Interviewer: The target is HopJ, a bacterial type III effector protein, and the binder is a nanobody.

Target sequence: MSFTSLDDLKRALEQDPGHIDFADVIALVDAQFSFTATAFANGELQNAAGQNNGSCKLLALGQYLALDKDQTLALFGHYYRDEVLGNPDGSDHGNIRNFMRTGHAGVAFAQFPLLAKA

Starting nanobody, numbered sequentially along the chain: QVQLQESGGGLVQPGGSLRLSCAASGYTSSNYQMNWVRQAPGEGREWVSGIAVRDGETYYADSVKGRFTIARDNVKNTLYLLMDSLKSDDTAVYYCAREDENAIDFYDIDYWGQGTQVTVSS

Folding the sequences together gives this model.
């Protein structure tokens, strides 16, 4: 499902969160924001600037849009729905798994990585 | 199919220098990040450095900032890691790895080299 605006994404999160694709959310972020790679904490997981930029973008988008924990997880698409939920004892996708545990309260950016384009 | 081959490892004394190379072959249809990752004996893999192909931006783990330099030669399709001021803690197998520029977690990378050993000992 592709998005042309942040409002389109918000509607999809309310109406059909199970069909949101990770790549389409990333494309929306890149179209709507300037991204600066930034160090960030996610629970116990530390991410260096430039490490795990997809997680950096989507966790920041969740904060920017004031999404709740489940809405923010839905942004990760099949990585969350299929790979994490389908393998609850796995160790892959550490940023998704840590976010499931600690939510937004566990996420801290050294500086906020998204700046809305004019 | 992407193929990655590391070279340039060896034995070096503390304070010494090495240059690692990673020859990349195959094709890619998207923007990606090239990374250096190391694994010390009995340890998990540690991300060391990355370079985004789209704009050439470079990134470093805190443990190597100021000592290591990542570079890419677009003509030769070769990734380099210039390592200066080497310490015993830098002893590890060093891998190059390719990932989508929007990775979720580093350990989900599908394309890894076979590694090159770097040993720093007095």
């Amino acid at each position: 499902m592709s998005f042309t605006s942040l409002d389109d994404l918000k509607r999809a999160l309310e109406q059909d969160p199970g069909h949101i694709d990770f790549a389409d959310v990333i494309a929306l972020v890149d179209a709507q924001f300037s991204f600066t790679a930034t160090a960030f904490a996610n629970g116990e997981l530390q991410n260096a600037a430039g490490q795990n930029n997809g997680s950096c973008k989507l966790l920041a988008l969740g904060q920017y849009l004031a999404l709740d924990k489940d809405q923010t997880l839905a942004l990760f698409g099949h990585y969350y729905r299929d790979e994490v939920l389908g393998n609850p004892d796995g160790s892959d996708h550490g940023n998704i798994r840590n976010f499931m545990r600690t939510g937004h309260a566990g996420v801290a950016f050294a500086q906020f990585p998204l700046l809305a384009k004019a | 199919q992407v193929q990655l081959q590391e070279s340039g490892g060896g034995l070096v004394q503390p304070g010494g220098s090495l240059r690692l190379s990673c020859a990349a072959s195959g094709y890619t249809s998207s923007n990606y990040q090239m990374n250096w990752v190391r694994q010390a004996p009995g340890e998990g893999r540690e991300w060391v450095s990355g370079i985004a192909v789209r704009d050439g931006e470079t990134y470093y783990a805190d443990s190597v900032k100021g000592r290591f330099t990542i570079a890419r030669d677009n003509v030769k399709n070769t990734l380099y890691l210039l390592m200066d001021s080497l310490k015993s803690d830098d002893t590890a197998v060093y891998y190059c790895a390719r990932e989508d520029e929007n990775a979720i977690d580093f350990y989900d990378i599908d394309y890894w080299g076979q590694g090159t050993q770097v040993t720093v000992s007095s």

Where do they meet?

Designer: The site combines helical target residues, including F22, I26, F76 and I96, with loops around G50 and H93. The nanobody covers it mainly with CDR3. Every structure and binding change here is a computational prediction rather than an observation.

Interviewer: Is the nanobody edit F106M harmful or helpful?

Designer: Helpful, the prediction says, so it becomes the running best. In CDR3, F106 hydrogen-bonds through its backbone to target N52, which methionine only grazes. The benefit may come from its neighbours: D105 gains a hydrogen bond to the target's H93 backbone, and Y107 settles against target D92.

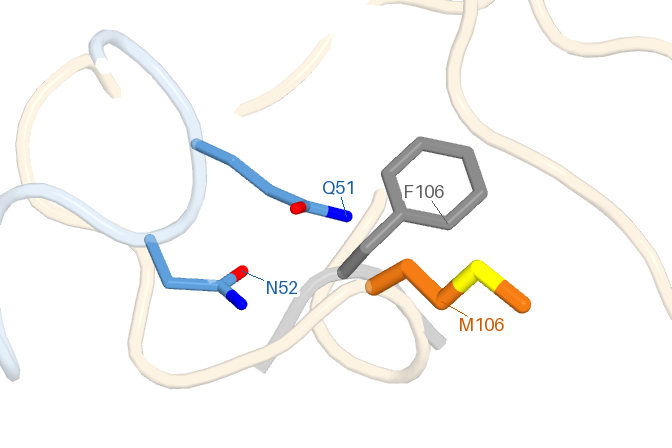
F106M beside target Q51 and N52, with the old side chain gray, the new one orange and target residues blue. Only one of the repeated predictions is pictured each time, with dashes for its possible hydrogen bonds; only those that persist from model to model count as bonds in the text.

Interviewer: Would Y59N+Y107L count as affinity-maturing?

Designer: No, it sharply erodes predicted affinity. Y59 in CDR2 rests on target A37, A49 and G50, and Y107 on target D92. The mutant has no reliable placement, perhaps because the smaller side chains give up that packing.

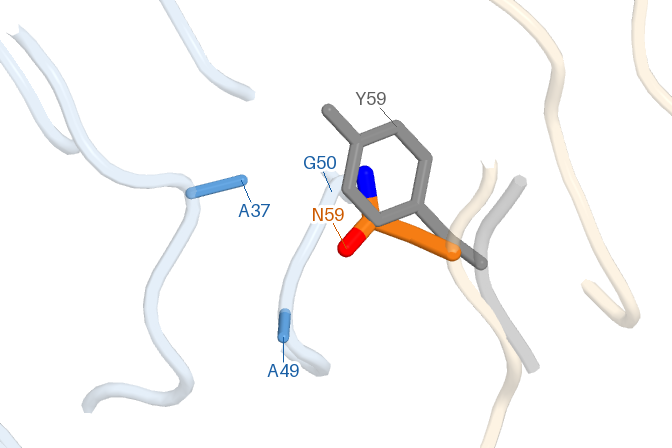
Y59N with target A37, A49 and G50.

Interviewer: Is binding lost with A103R+Y107A?

Designer: Yes, predicted binding declines steeply. A103 in CDR3 pairs its backbone with those of target N53 and G54. Arginine may fit poorly there, while alanine removes the ring lying on target D92. The mutant's pose is too uncertain to tell.

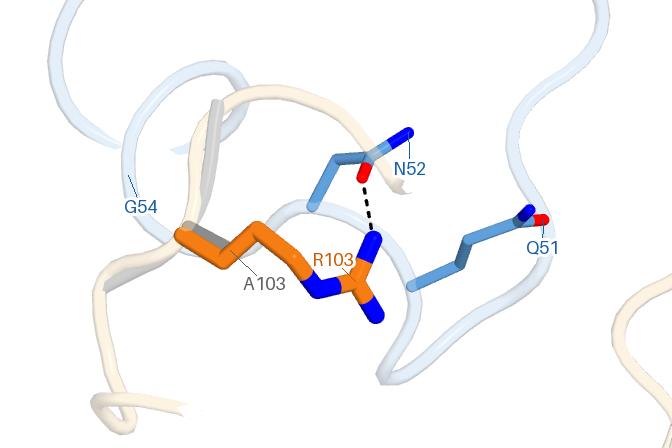
A103R with target Q51, N52 and G54.

Interviewer: Tell me whether S29D+Y107K gains or loses affinity.

Designer: It gains predicted affinity, and both edits carry forward. Position 29 in CDR1 has no lasting target contact either way, and K107 lies against target D92 as tyrosine does. Lysine's positive charge may suit that aspartate, but neither edit can be credited alone.

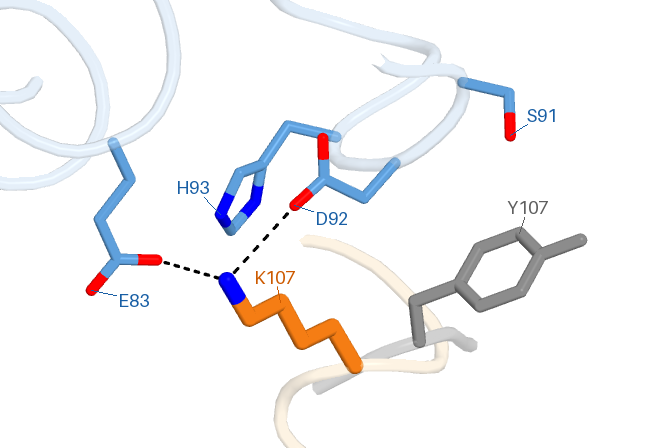
Y107K with target E83, S91, D92 and H93.

Interviewer: Does A103L harm or help?

Designer: It harms modelled binding greatly. Leucine keeps the backbone hydrogen bonds to target N53 and G54, while neighbouring I104 loses its packing against target S55. That suggests a disturbed loop, though it hardly explains so large a drop.

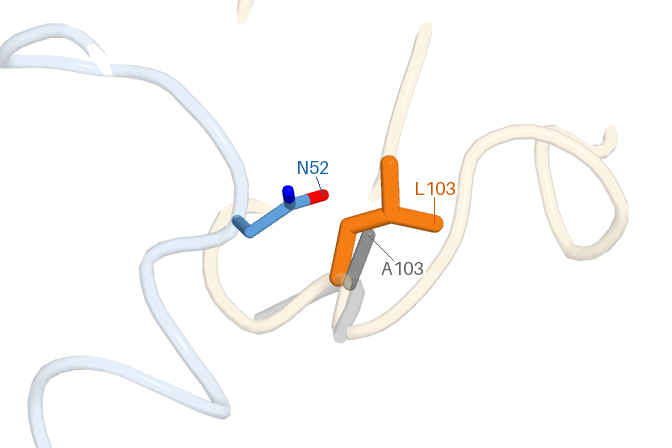
A103L with target N52.

Interviewer: Would E99S+K107S mature affinity?

Designer: Yes, computed affinity improves, making this the running best. S107 keeps the contact with target D92 and adds hydrogen bonds to both the backbone and side chain of target H93, so a short hydroxyl side chain seems to suit this loop. Binder W47 gains packing on target G50, while I104 loses some on target G54 and S55. Position 99 has no steady contact before or after, but could still contribute.

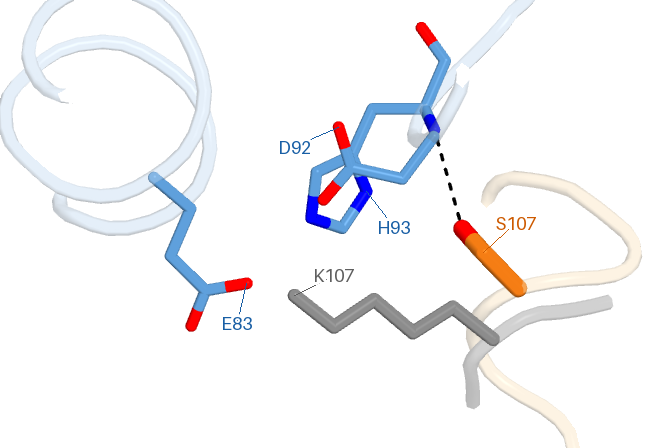
K107S with target E83, D92 and H93.

Interviewer: Does E101R+A103P cost binding?

Designer: Yes, a large loss is predicted, with no dependable pose. E101 only brushes target N53, but A103 bonds to the target backbone at N53 and G54. Proline lacks an amide hydrogen and restricts the chain, so it could break that pairing, although arginine may share the blame.

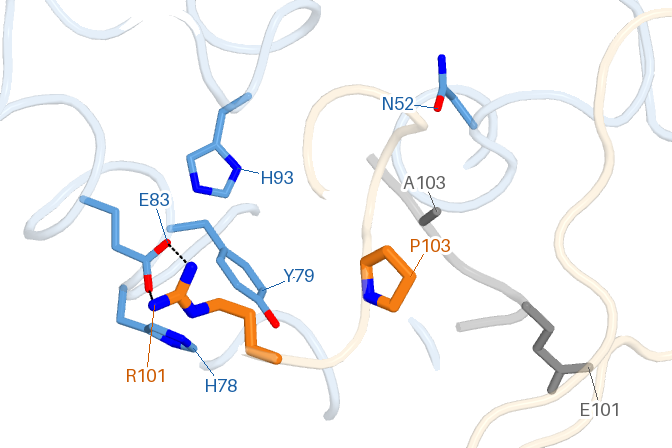
E101R+A103P with target N52, H78, Y79, E83 and H93.

Interviewer: Tell me which way affinity moves with N102K.

Designer: Far downward, in the prediction. N102 sits against target I26 and hydrogen-bonds to target K57. The mutant cannot be placed with confidence, but lysine would plausibly replace that bond with repulsion between two positive charges.

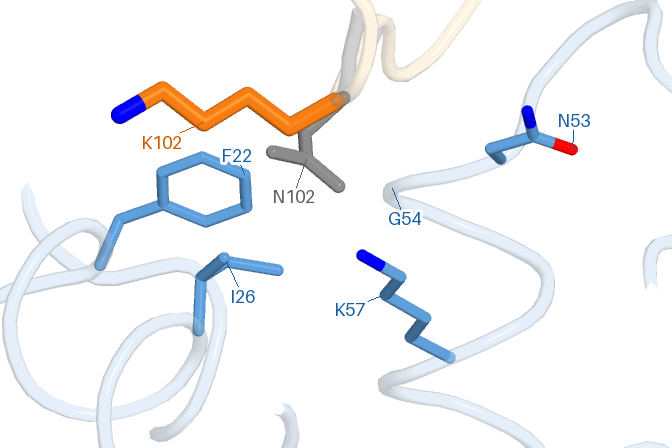
N102K with target F22, I26 and K57.

Interviewer: Is I104R harmful or helpful?

Designer: Very harmful to expected binding. I104 nestles among target F22, F76, Y79 and I96, while its backbone bonds to target S55 and N95. No trustworthy pose emerges with arginine, probably because this hydrophobic pocket accommodates a charge poorly.

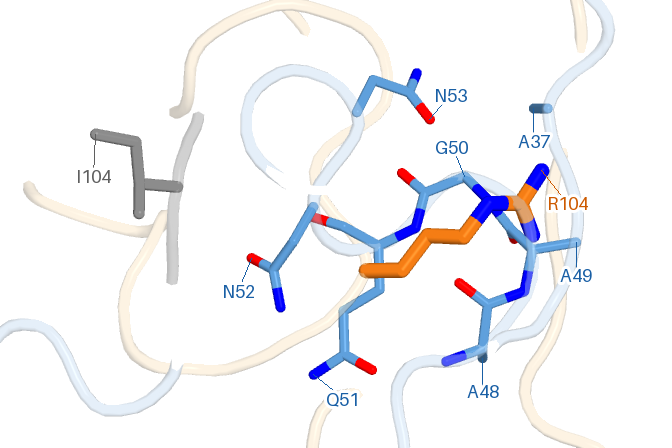
I104R overlaid on the earlier design's pose, with target A37 and A48 through N53.

Interviewer: Would A103V+D105Y be considered affinity-maturing?

Designer: No, predicted affinity erodes badly, and the pose is unresolved. D105 lies against target H93 and hydrogen-bonds to target N52, H93 and G94. Tyrosine may be too large for that polar niche, and branched valine may strain the backbone pairing at binder position 103.

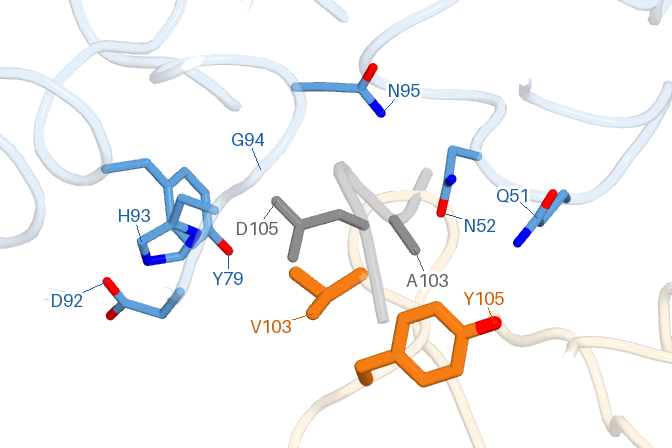
A103V+D105Y overlaid on the earlier design's pose, with target N52, H93 and G94.

Interviewer: Is binding lost with N102Y?

Designer: Yes, computed binding falls a long way. Tyrosine packs against target F22, I26 and K57 and hydrogen-bonds to target D30 and G54, but asparagine's bond to K57 is gone. That bond may matter more than the additions, though the contacts alone would not suggest such a fall.

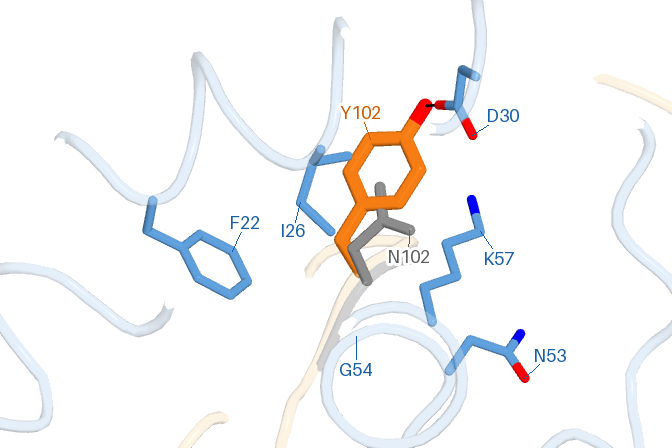
N102Y with target F22, I26, D30 and K57.

Interviewer: Tell me whether M106S+D108L gains or loses affinity.

Designer: It is predicted to lose heavily. Position 106 goes from skimming target Q51 and N52 to skimming only N52. Leucine packs against target Y79 and H93, which D108 scarcely reaches, and binder I104 picks up target G54. These contacts leave the loss unexplained.

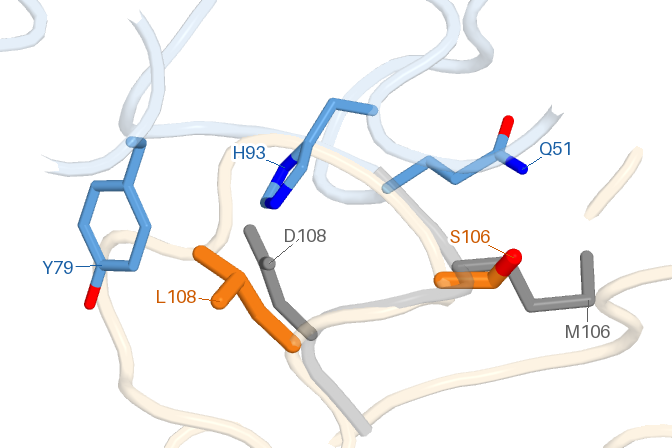
M106S+D108L with target Q51, Y79 and H93.

Interviewer: Does E101Y+A103H harm or help?

Designer: Neither, apparently: predicted binding is about level, so the running best stands. Y101 packs against target F35 and N53, where glutamate only brushes N53. H103 keeps the backbone pairing and adds hydrogen bonds to target N52. Other contacts form too, but binder D105 loses its bond to the target's H93 backbone, so gains and costs may cancel.

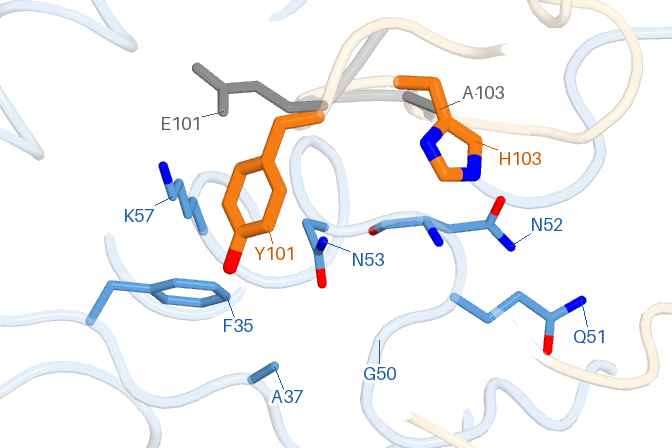
E101Y+A103H with target F35, N52 and N53.

Interviewer: Is N102I+I104L an affinity-maturing change?

Designer: No, modelled affinity drops severely. I102 touches target F22 and I26 but cannot hydrogen-bond to K57. L104 stays in the pocket, trading target I96 for G54, and binder S107 loses its bond to the target's H93 side chain. Lost polar bonds or a poorer pocket fit could be responsible.

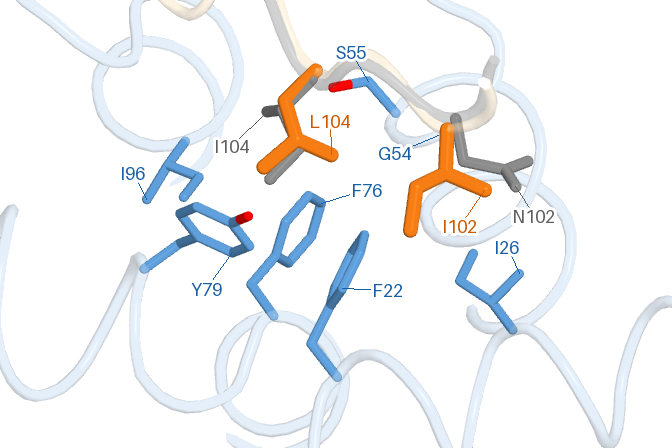
N102I+I104L with target F22, I26, F76, Y79 and I96.

Interviewer: Does binding decline with Q33H+Y59Q?

Designer: Yes, steeply in the prediction, leaving no credible pose. Q33 in CDR1 hydrogen-bonds to the backbone of target G50, and Y59 covers target A37, A49 and G50. Changing both may loosen the hold on that loop.

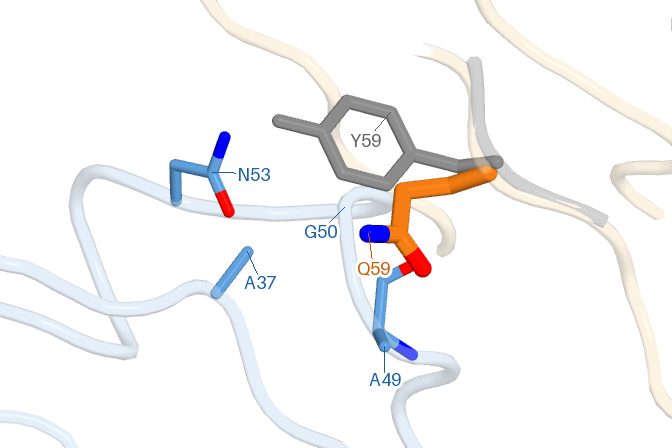
Y59Q overlaid on the earlier design's pose, with target A37, A49, G50 and N53.

Interviewer: Tell me whether affinity rises or falls with Y59S+D105H.

Designer: Expected affinity falls greatly, and the mutant's placement is uncertain. Serine removes the ring lying on target A37, A49 and G50, while histidine may fail to reproduce aspartate's bonds to the target backbone at H93 and G94. The two effects cannot be separated.

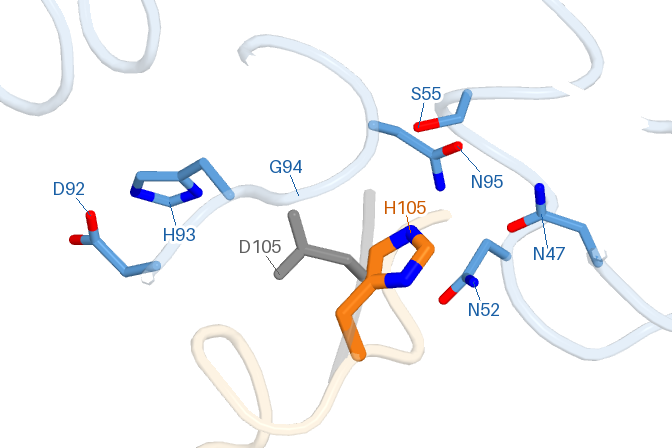
D105H overlaid on the earlier design's pose, with target N52, D92, H93 and G94.

Interviewer: Which design is best overall?

Designer: The one carrying S29D+E99S+F106M+Y107S, which is predicted to bind far better than the start.

Its sequence: QVQLQESGGGLVQPGGSLRLSCAASGYTDSNYQMNWVRQAPGEGREWVSGIAVRDGETYYADSVKGRFTIARDNVKNTLYLLMDSLKSDDTAVYYCARSDENAIDMSDIDYWGQGTQVTVSS

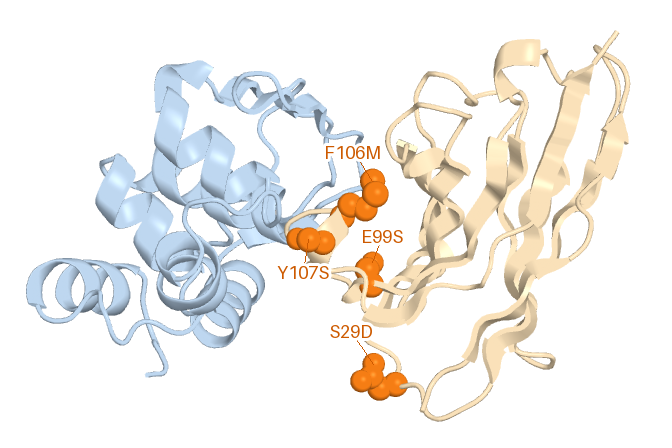
The whole final complex, with the target pale blue, the binder pale orange and side chains that differ from the start as orange spheres.

Interviewer: What does this target want from a binder?

Designer: The predictions favor a hydrophobic anchor in CDR3 surrounded by compact polar residues. Binder I104 fills the pocket of target F22, F76, Y79 and I96. N102 supplies a neutral hydrogen-bond partner for target K57, A103 pairs with the target backbone, and D105 and S107 bond to the target's H93 loop. Methionine is preferred to phenylalanine at 106. Outside CDR3, binder Q33 and the aromatic W47 and Y59 hold the target loop around G50.

They disfavor arginine at binder position 104, lysine or tyrosine at 102, and leucine at 103. Size alone is not the rule at 103, since histidine is tolerated alongside E101Y. Replacing Y59, D105 or D108 also looks risky, though that evidence comes only from paired edits. Above all, the predictions favor preserving the existing hydrogen bonds and pocket fit over simply adding contacts.